Biochemist: The target is a GAF domain-containing protein from Desulfitobacterium.

Target sequence: MGKQEQEIKIFLEKVRADIGSDFVGLACHDFDSHHIRWQYVAGNLNNLYRKITLWPGRGIAGKVVASGRPMALEDFALKSGDDAREYPILLAEDLRSVMAAPIIECDHVKGVLLIGFRTPHRFTEETLAQLVFFAGQCRELLAEPELNLPEV

Starting minibinder: MSLLERLIDKVEEYFEEKSKGKNMDVYISGVENEENGKDPIFVMIKNNNGKIYDFEVEYDGEEDEELEEEILEEVLEEIKEKIDEILDKQ

Predicted structure:
Amino acid sequence: MGKQEQEIKIFLEKVRADIGSDFVGLACHDFDSHHIRWQYVAGNLNNLYRKITLWPGRGIAGKVVASGRPMALEDFALKSGDDAREYPILLAEDLRSVMAAPIIECDHVKGVLLIGFRTPHRFTEETLAQLVFFAGQCRELLAEPELNLPEV
Amino acid sequence: MSLLERLIDKVEEYFEEKSKGKNMDVYISGVENEENGKDPIFVMIKNNNGKIYDFEVEYDGEEDEELEEEILEEVLEEIKEKIDEILDKQ
Repeated sequence: MGKQEQEIKIFLEKVRADIGSDFVGLACHDFDSHHIRWQYVAGNLNNLYRKITLWPGRGIAGKVVASGRPMALEDFALKSGDDAREYPILLAEDLRSVMAAPIIECDHVKGVLLIGFRTPHRFTEETLAQLVFFAGQCRELLAEPELNLPEV
Repeated sequence: MSLLERLIDKVEEYFEEKSKGKNMDVYISGVENEENGKDPIFVMIKNNNGKIYDFEVEYDGEEDEELEEEILEEVLEEIKEKIDEILDKQ
């Protein structure tokens, strides 16, 4: 595990602890392929997140990339007519409530930070502000040089 | 409609019909690569007890529209067979 990867995973555990969520995910947007993938997670039940591929407008991360705005689902059973297949991270991680914020660099969405609960959860403006703040810190972490330096 | 989008629609339709009354969910995705790339098509099925079954099927990129339809039918049949195996366990 590279040094940057370790720093990001430690950061995601801090986000999880500070917000008190069950799950945290960091999705990365590849501008060349248009793919959006969950690259780093914390609190995960399994590793199926690695198999999920989204694109702008698809899934919660894809919708955040397309809009450039935060999004929340507080009651999964009442989501906008879409079933569980539209939001695969919620299916894979048994999430009932999620909030996601864009990681923006130079007017471009380079990634998405998501928090999730395995019970119904109402998100406050304070939680939104916390998530937006943490998303800003992810921009800094993703900009670290020397991504592939071996640690051992 | 891309080959991948058509495949997803057909798989979802098949799953809905075959899982009727079982309270199960499916997710299917893949990547549309450059013309010669091979990417797995990923399928995840969650049953009414919360157990997840998953598998991958290879999707060959195509250069020719005639081959596209043959590829679609071959991949679809393979996915249907794997879905049937999972549903038979329920």

Structural biologist: All structures and binding outcomes here are computed predictions, not measurements.

Biochemist: Would dropping the binder mutant Glu32 to Tyr plus Lys46 to Ser mean missing a better binder?

Structural biologist: No, predicted binding declines. On the binder's second strand, Lys46 lies against target Leu91, hydrogen-bonds to its backbone and forms a salt bridge with target Asp94. Short, neutral serine only grazes Leu91. That probably matters more than the loop swap at 32, which has little contact either way.

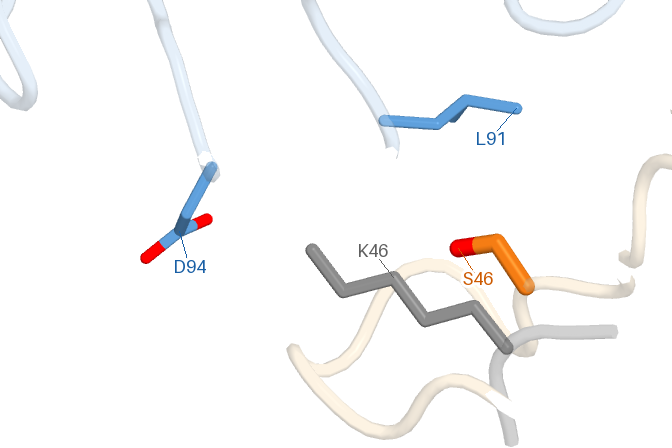
Lys46 to Ser beside target Leu91 and Asp94, with the old side chain gray, the new orange and target residues blue. The close-ups each come from a single predicted structure, whose polar contacts are dashed; the description keeps to bonds found in a majority of the models.

Biochemist: Suppose we introduce Glu32 to Pro and Glu56 to Ser. What happens?

Structural biologist: Little change is predicted, so the start remains the incumbent. Pro32 settles against target His35, while Ser56, on the third strand, gives up a salt bridge with target Lys51. Either that bridge is dispensable or the swaps offset each other.

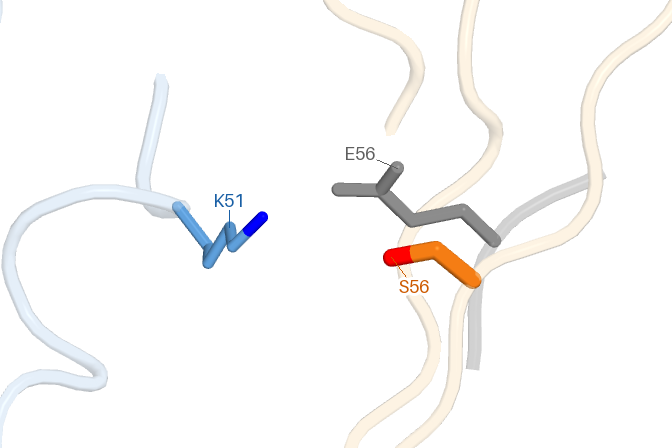
Glu56 to Ser beside target Lys51.

Biochemist: True or false: Asp25 to Arg with Phe42 to Asn binds about as well as the incumbent?

Structural biologist: False; it is predicted to bind far worse, with no reliable placement. Asp25, on the first strand, rests on target Ala84 and Leu91. Phe42, on the second, covers target Leu48 and Lys51, and small, polar asparagine plausibly cannot replace that ring.

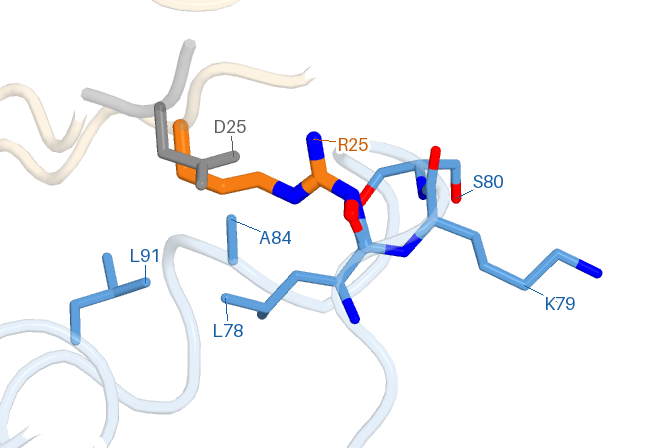
Asp25 to Arg near target Ala84 and Leu91.

Biochemist: Does Tyr27 to Phe with Ile52 to Trp strengthen the hold?

Structural biologist: No, predicted binding is much weaker, and the pose is uncertain. Tyr27 contacts target Ile52 and Pro88 and hydrogen-bonds to the backbone of target Thr53, which phenylalanine's side chain cannot do. The binder's own Ile52 fits against target Leu48 and Ala92, where tryptophan may be too bulky.

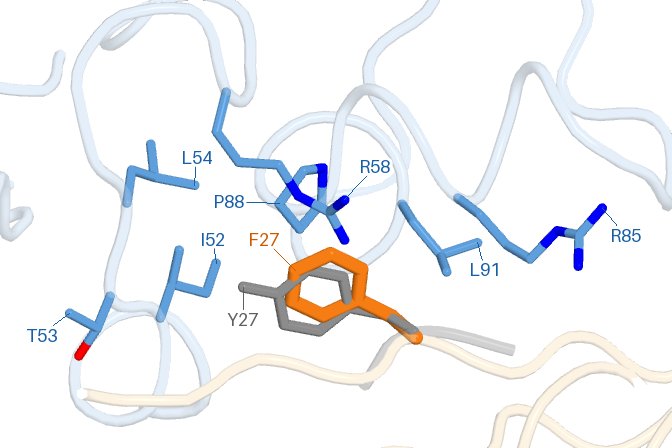
Tyr27 to Phe near target Ile52, Thr53 and Pro88.

Biochemist: Is Glu16 to Met with Tyr27 to Gln stronger or weaker?

Structural biologist: Far weaker in the prediction, without a dependable complex. Methionine cannot keep the salt bridge from Glu16, in the first helix, to target Arg85, and glutamine offers target Pro88 no ring. Either could be responsible.

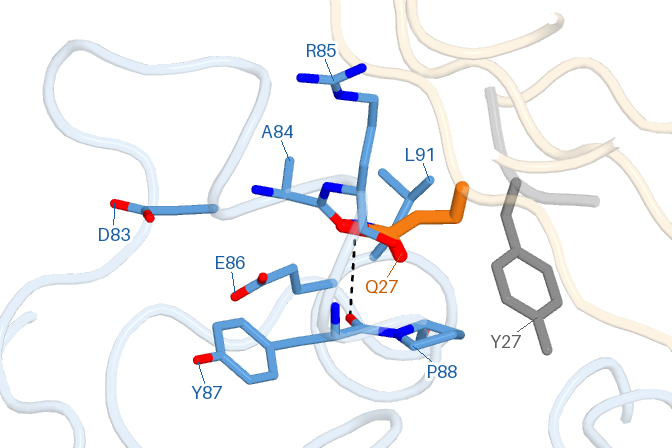
Tyr27 to Gln near target Arg85 and Pro88.

Biochemist: Predict the effect of Val26 to Tyr and Phe42 to Trp on complex formation.

Structural biologist: It is predicted to be favoured, and this mutant becomes the incumbent. Val26 hardly reaches target Arg85, whereas tyrosine lies against it. Trp42 keeps target Leu48 and Lys51 and adds target Ile52, though binder Glu56 stops packing against Lys51. The larger rings seem to cover more surface, but I cannot divide the credit.

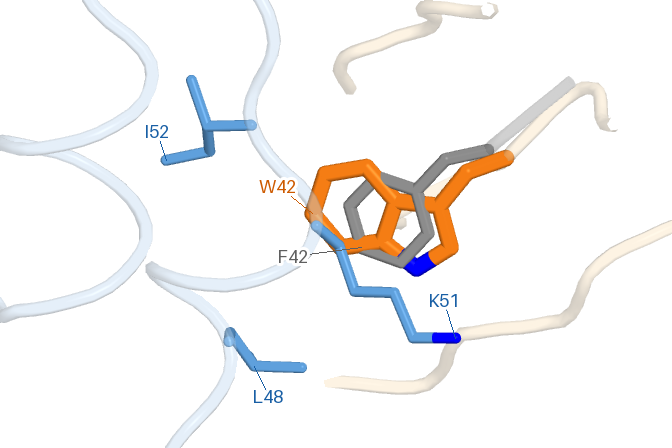
Phe42 to Trp with target Leu48, Lys51 and Ile52.

Biochemist: Would we miss a better binder by dropping Tyr26 to Met with Tyr27 to Arg?

Structural biologist: No, predicted binding falls steeply, with no convincing pose. The rings resting on target Arg85 and Pro88 both give way to flexible chains, and the new positive charge may sit uncomfortably near Arg85.

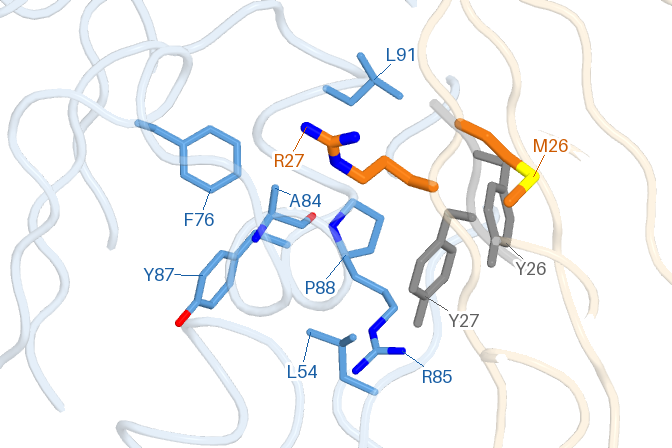
Tyr26 to Met and Tyr27 to Arg near target Arg85 and Pro88.

Biochemist: Suppose Asp25 goes to Val and Trp42 to Glu?

Structural biologist: Binding would probably weaken greatly; the model finds no secure arrangement. Asp25 was touching target Leu91, but I suspect position 42, where a charge replaces the broad ring covering target Leu48 and Ile52.

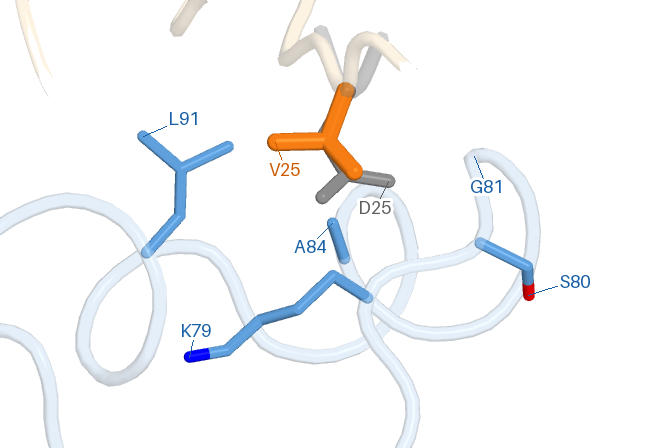
Asp25 to Val near target Ala84 and Leu91.

Biochemist: Claim: Trp42 to Leu with Lys46 to Arg matches the incumbent.

Structural biologist: False; predicted binding is far worse and the placement unresolved. Leucine is hydrophobic but may be too small for tryptophan's patch. Arginine keeps the charge facing target Asp94, yet its bulkier tip may fit differently against target Leu91.

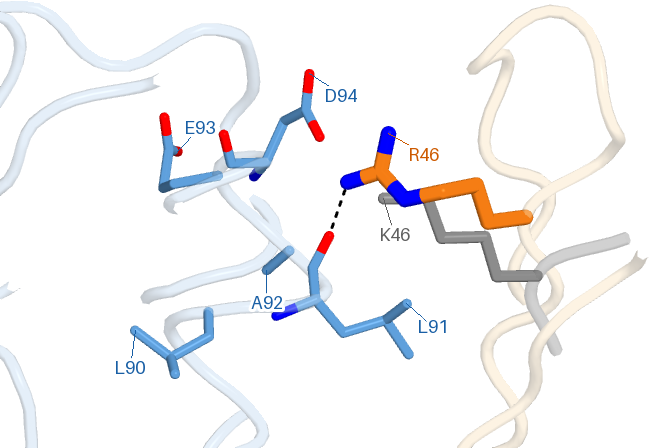
Lys46 to Arg near target Leu91 and Asp94.

Biochemist: Does Met44 to Tyr with Ile52 to Arg tighten binding?

Structural biologist: No, it is predicted to loosen greatly, leaving no trustworthy pose. Binder Met44 and Ile52 together cover target Leu48, Leu91 and Ala92. A rigid ring and a charge probably suit this nonpolar patch poorly.

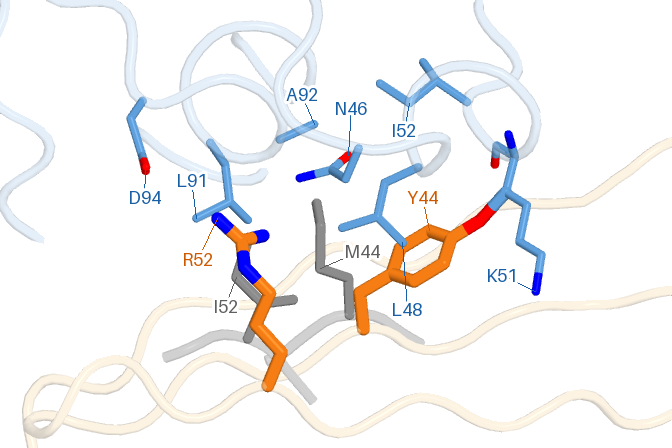
Met44 to Tyr and Ile52 to Arg near target Leu48, Leu91 and Ala92.

Biochemist: Lys46 to Arg with Ile52 to Thr: stronger or weaker?

Structural biologist: Much weaker, as modelled. Arg46 retains the salt bridge to target Asp94 but lacks lysine's hydrogen bond to the target Leu91 backbone. Smaller Thr52 keeps target Leu48 and loses Ala92. Preserving the charge is apparently not enough to rescue this pair.

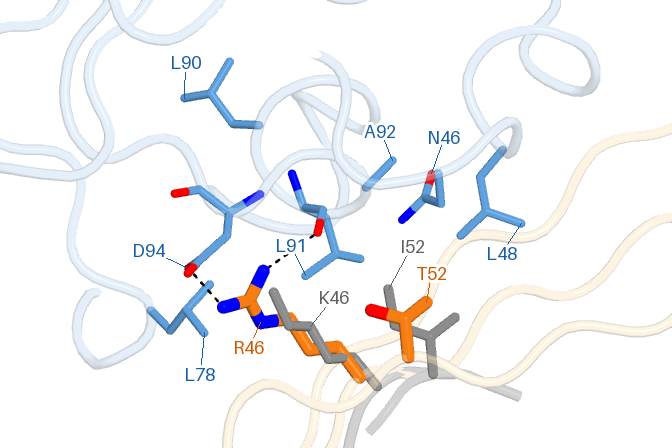
Lys46 to Arg and Ile52 to Thr near target Leu48, Leu91, Ala92 and Asp94.

Biochemist: What do you predict for Tyr27 to His with Ser29 to Asn?

Structural biologist: Complex formation is predicted to be favoured, so both swaps join the incumbent. In the previous incumbent, Tyr27 simply rests on target Pro88; histidine keeps that contact and hydrogen-bonds to the target Arg85 backbone. Asn29 reaches further than serine, lying against target Thr53 and bonding to its backbone. Binder Tyr26 also gains a hydrogen bond to Arg85. The first strand looks better anchored, though neither swap is isolated.

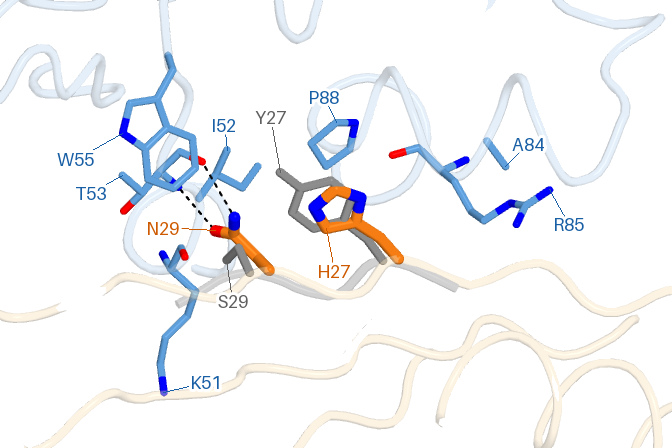
Tyr27 to His and Ser29 to Asn with target Thr53, Arg85 and Pro88.

Biochemist: If we drop Gly30 to Pro with Met44 to Leu, do we miss a better binder?

Structural biologist: No, predicted binding declines sharply. Pro30 gains contact with target Trp55 and a backbone hydrogen bond to target Thr53, and polar contacts appear elsewhere. But Leu44 keeps only target Leu91, where methionine also reaches Pro88 and Ala92, and binder Val31 leaves Thr53. The lost packing may outweigh those gains.

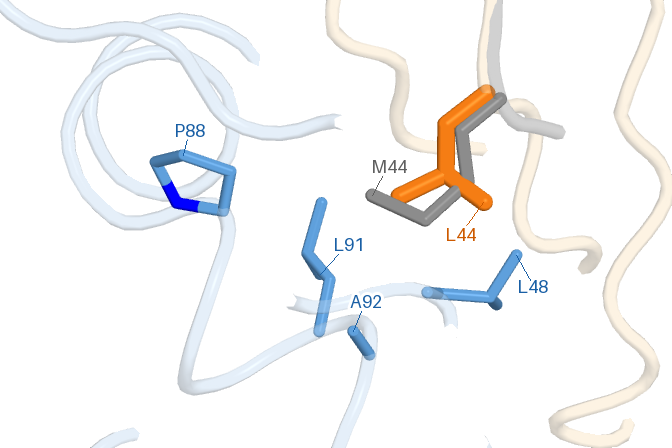
Met44 to Leu near target Pro88, Leu91 and Ala92.

Biochemist: Suppose we introduce Asp25 to Tyr and Val31 to Leu?

Structural biologist: Binding would probably weaken. Tyr25 trades target Leu91 for Leu78 and Lys79, bonding to the Leu78 backbone. Leu31 adds target His35 and Trp55 to valine's contact with Thr53. These richer contacts do not explain the decline.

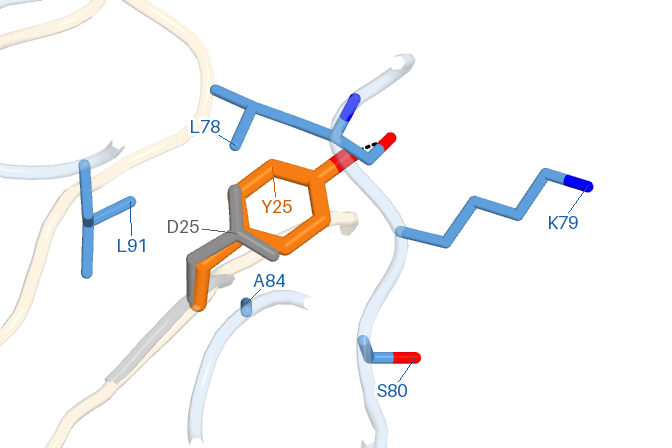
Asp25 to Tyr near target Leu78, Lys79, Ala84 and Leu91.

Biochemist: True or false: Glu12 to Trp with Val31 to Gln equals the incumbent?

Structural biologist: False; it is predicted to bind far worse. Trp12 still touches target Arg85 but cannot form glutamate's salt bridge, and binder Glu16 and Tyr26 lose their polar links to that arginine too. Gln31 merely brushes target Thr53 and nearby residues. Both sites seem to loosen.

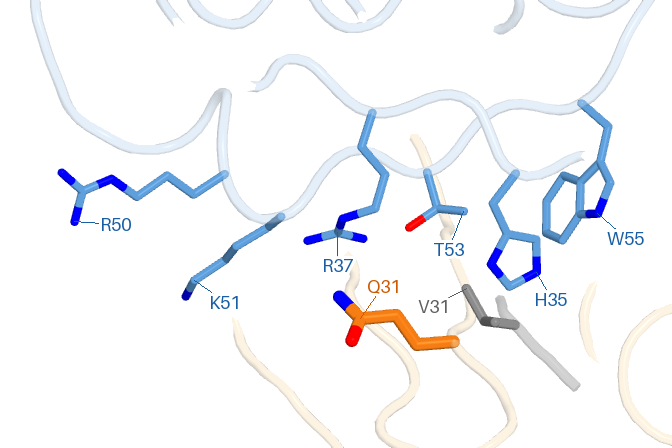
Val31 to Gln near target Arg37, Lys51 and Thr53.

Biochemist: Does Asp25 to Tyr with Asp39 to Asn strengthen the hold?

Structural biologist: No, predicted binding stays about level, and the incumbent stands. Tyr25 rests on target Leu78 and Ala84, while position 39 has no lasting contact either way. Tyrosine thus seems tolerated, which points tentatively to Leu31 as the earlier liability.

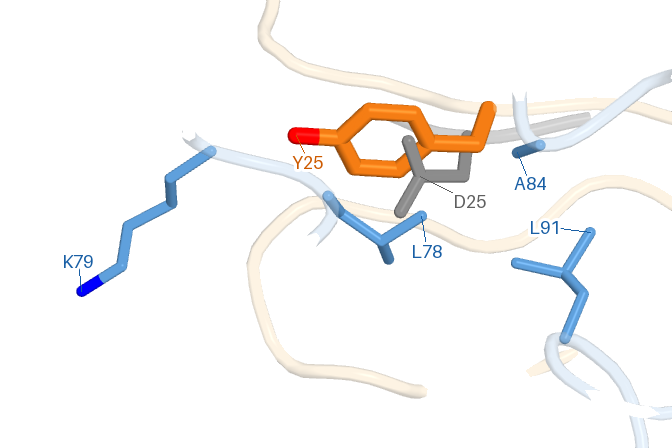
Asp25 to Tyr near target Leu78, Ala84 and Leu91.

Biochemist: Is Glu16 to Phe with Lys46 to Glu stronger or weaker?

Structural biologist: Far weaker by prediction, with no well-defined complex. Phenylalanine cannot form the salt bridge to target Arg85, and Glu46 would face target Asp94 with a like charge, probably turning attraction into repulsion.

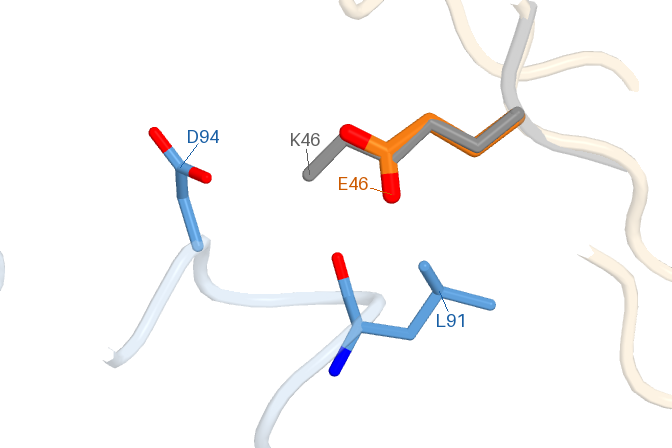
Lys46 to Glu, laid onto the earlier design's pose, beside target Leu91 and Asp94.

Biochemist: Which design is best overall?

Structural biologist: The one carrying Val26 to Tyr, Tyr27 to His, Ser29 to Asn and Phe42 to Trp. It is predicted to bind far better than the start, with a confidently modelled interface.

Final sequence: MSLLERLIDKVEEYFEEKSKGKNMDYHINGVENEENGKDPIWVMIKNNNGKIYDFEVEYDGEEDEELEEEILEEVLEEIKEKIDEILDKQ

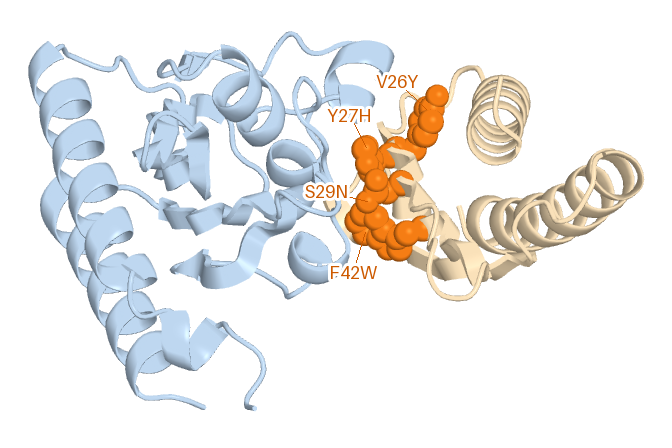
The final complex, with the target pale blue, the binder pale orange and side chains that differ from the start as orange spheres.

Biochemist: So what does this target want from a binder?

Structural biologist: The predictions favor nonpolar cover for target Leu48, Ile52, Pro88, Leu91 and Ala92: a large aromatic at binder position 42, flexible methionine at 44 and isoleucine at 52. Beside these, binder Lys46 engages target Asp94 and the Leu91 backbone.

For target Arg85, they favor binder glutamates at 12 and 16, tyrosine at 26, and at 27 a ring that can hydrogen-bond, with histidine in the best design. Target Thr53 is served by binder Asn29 and compact Val31.

They disfavor smaller side chains at 42, charges on the nonpolar patch, replacing Lys46 even with arginine, and removing the glutamates facing target Arg85. Extra contacts alone do not ensure better predicted binding. Because every mutant carries paired swaps, these preferences for single positions remain inferences.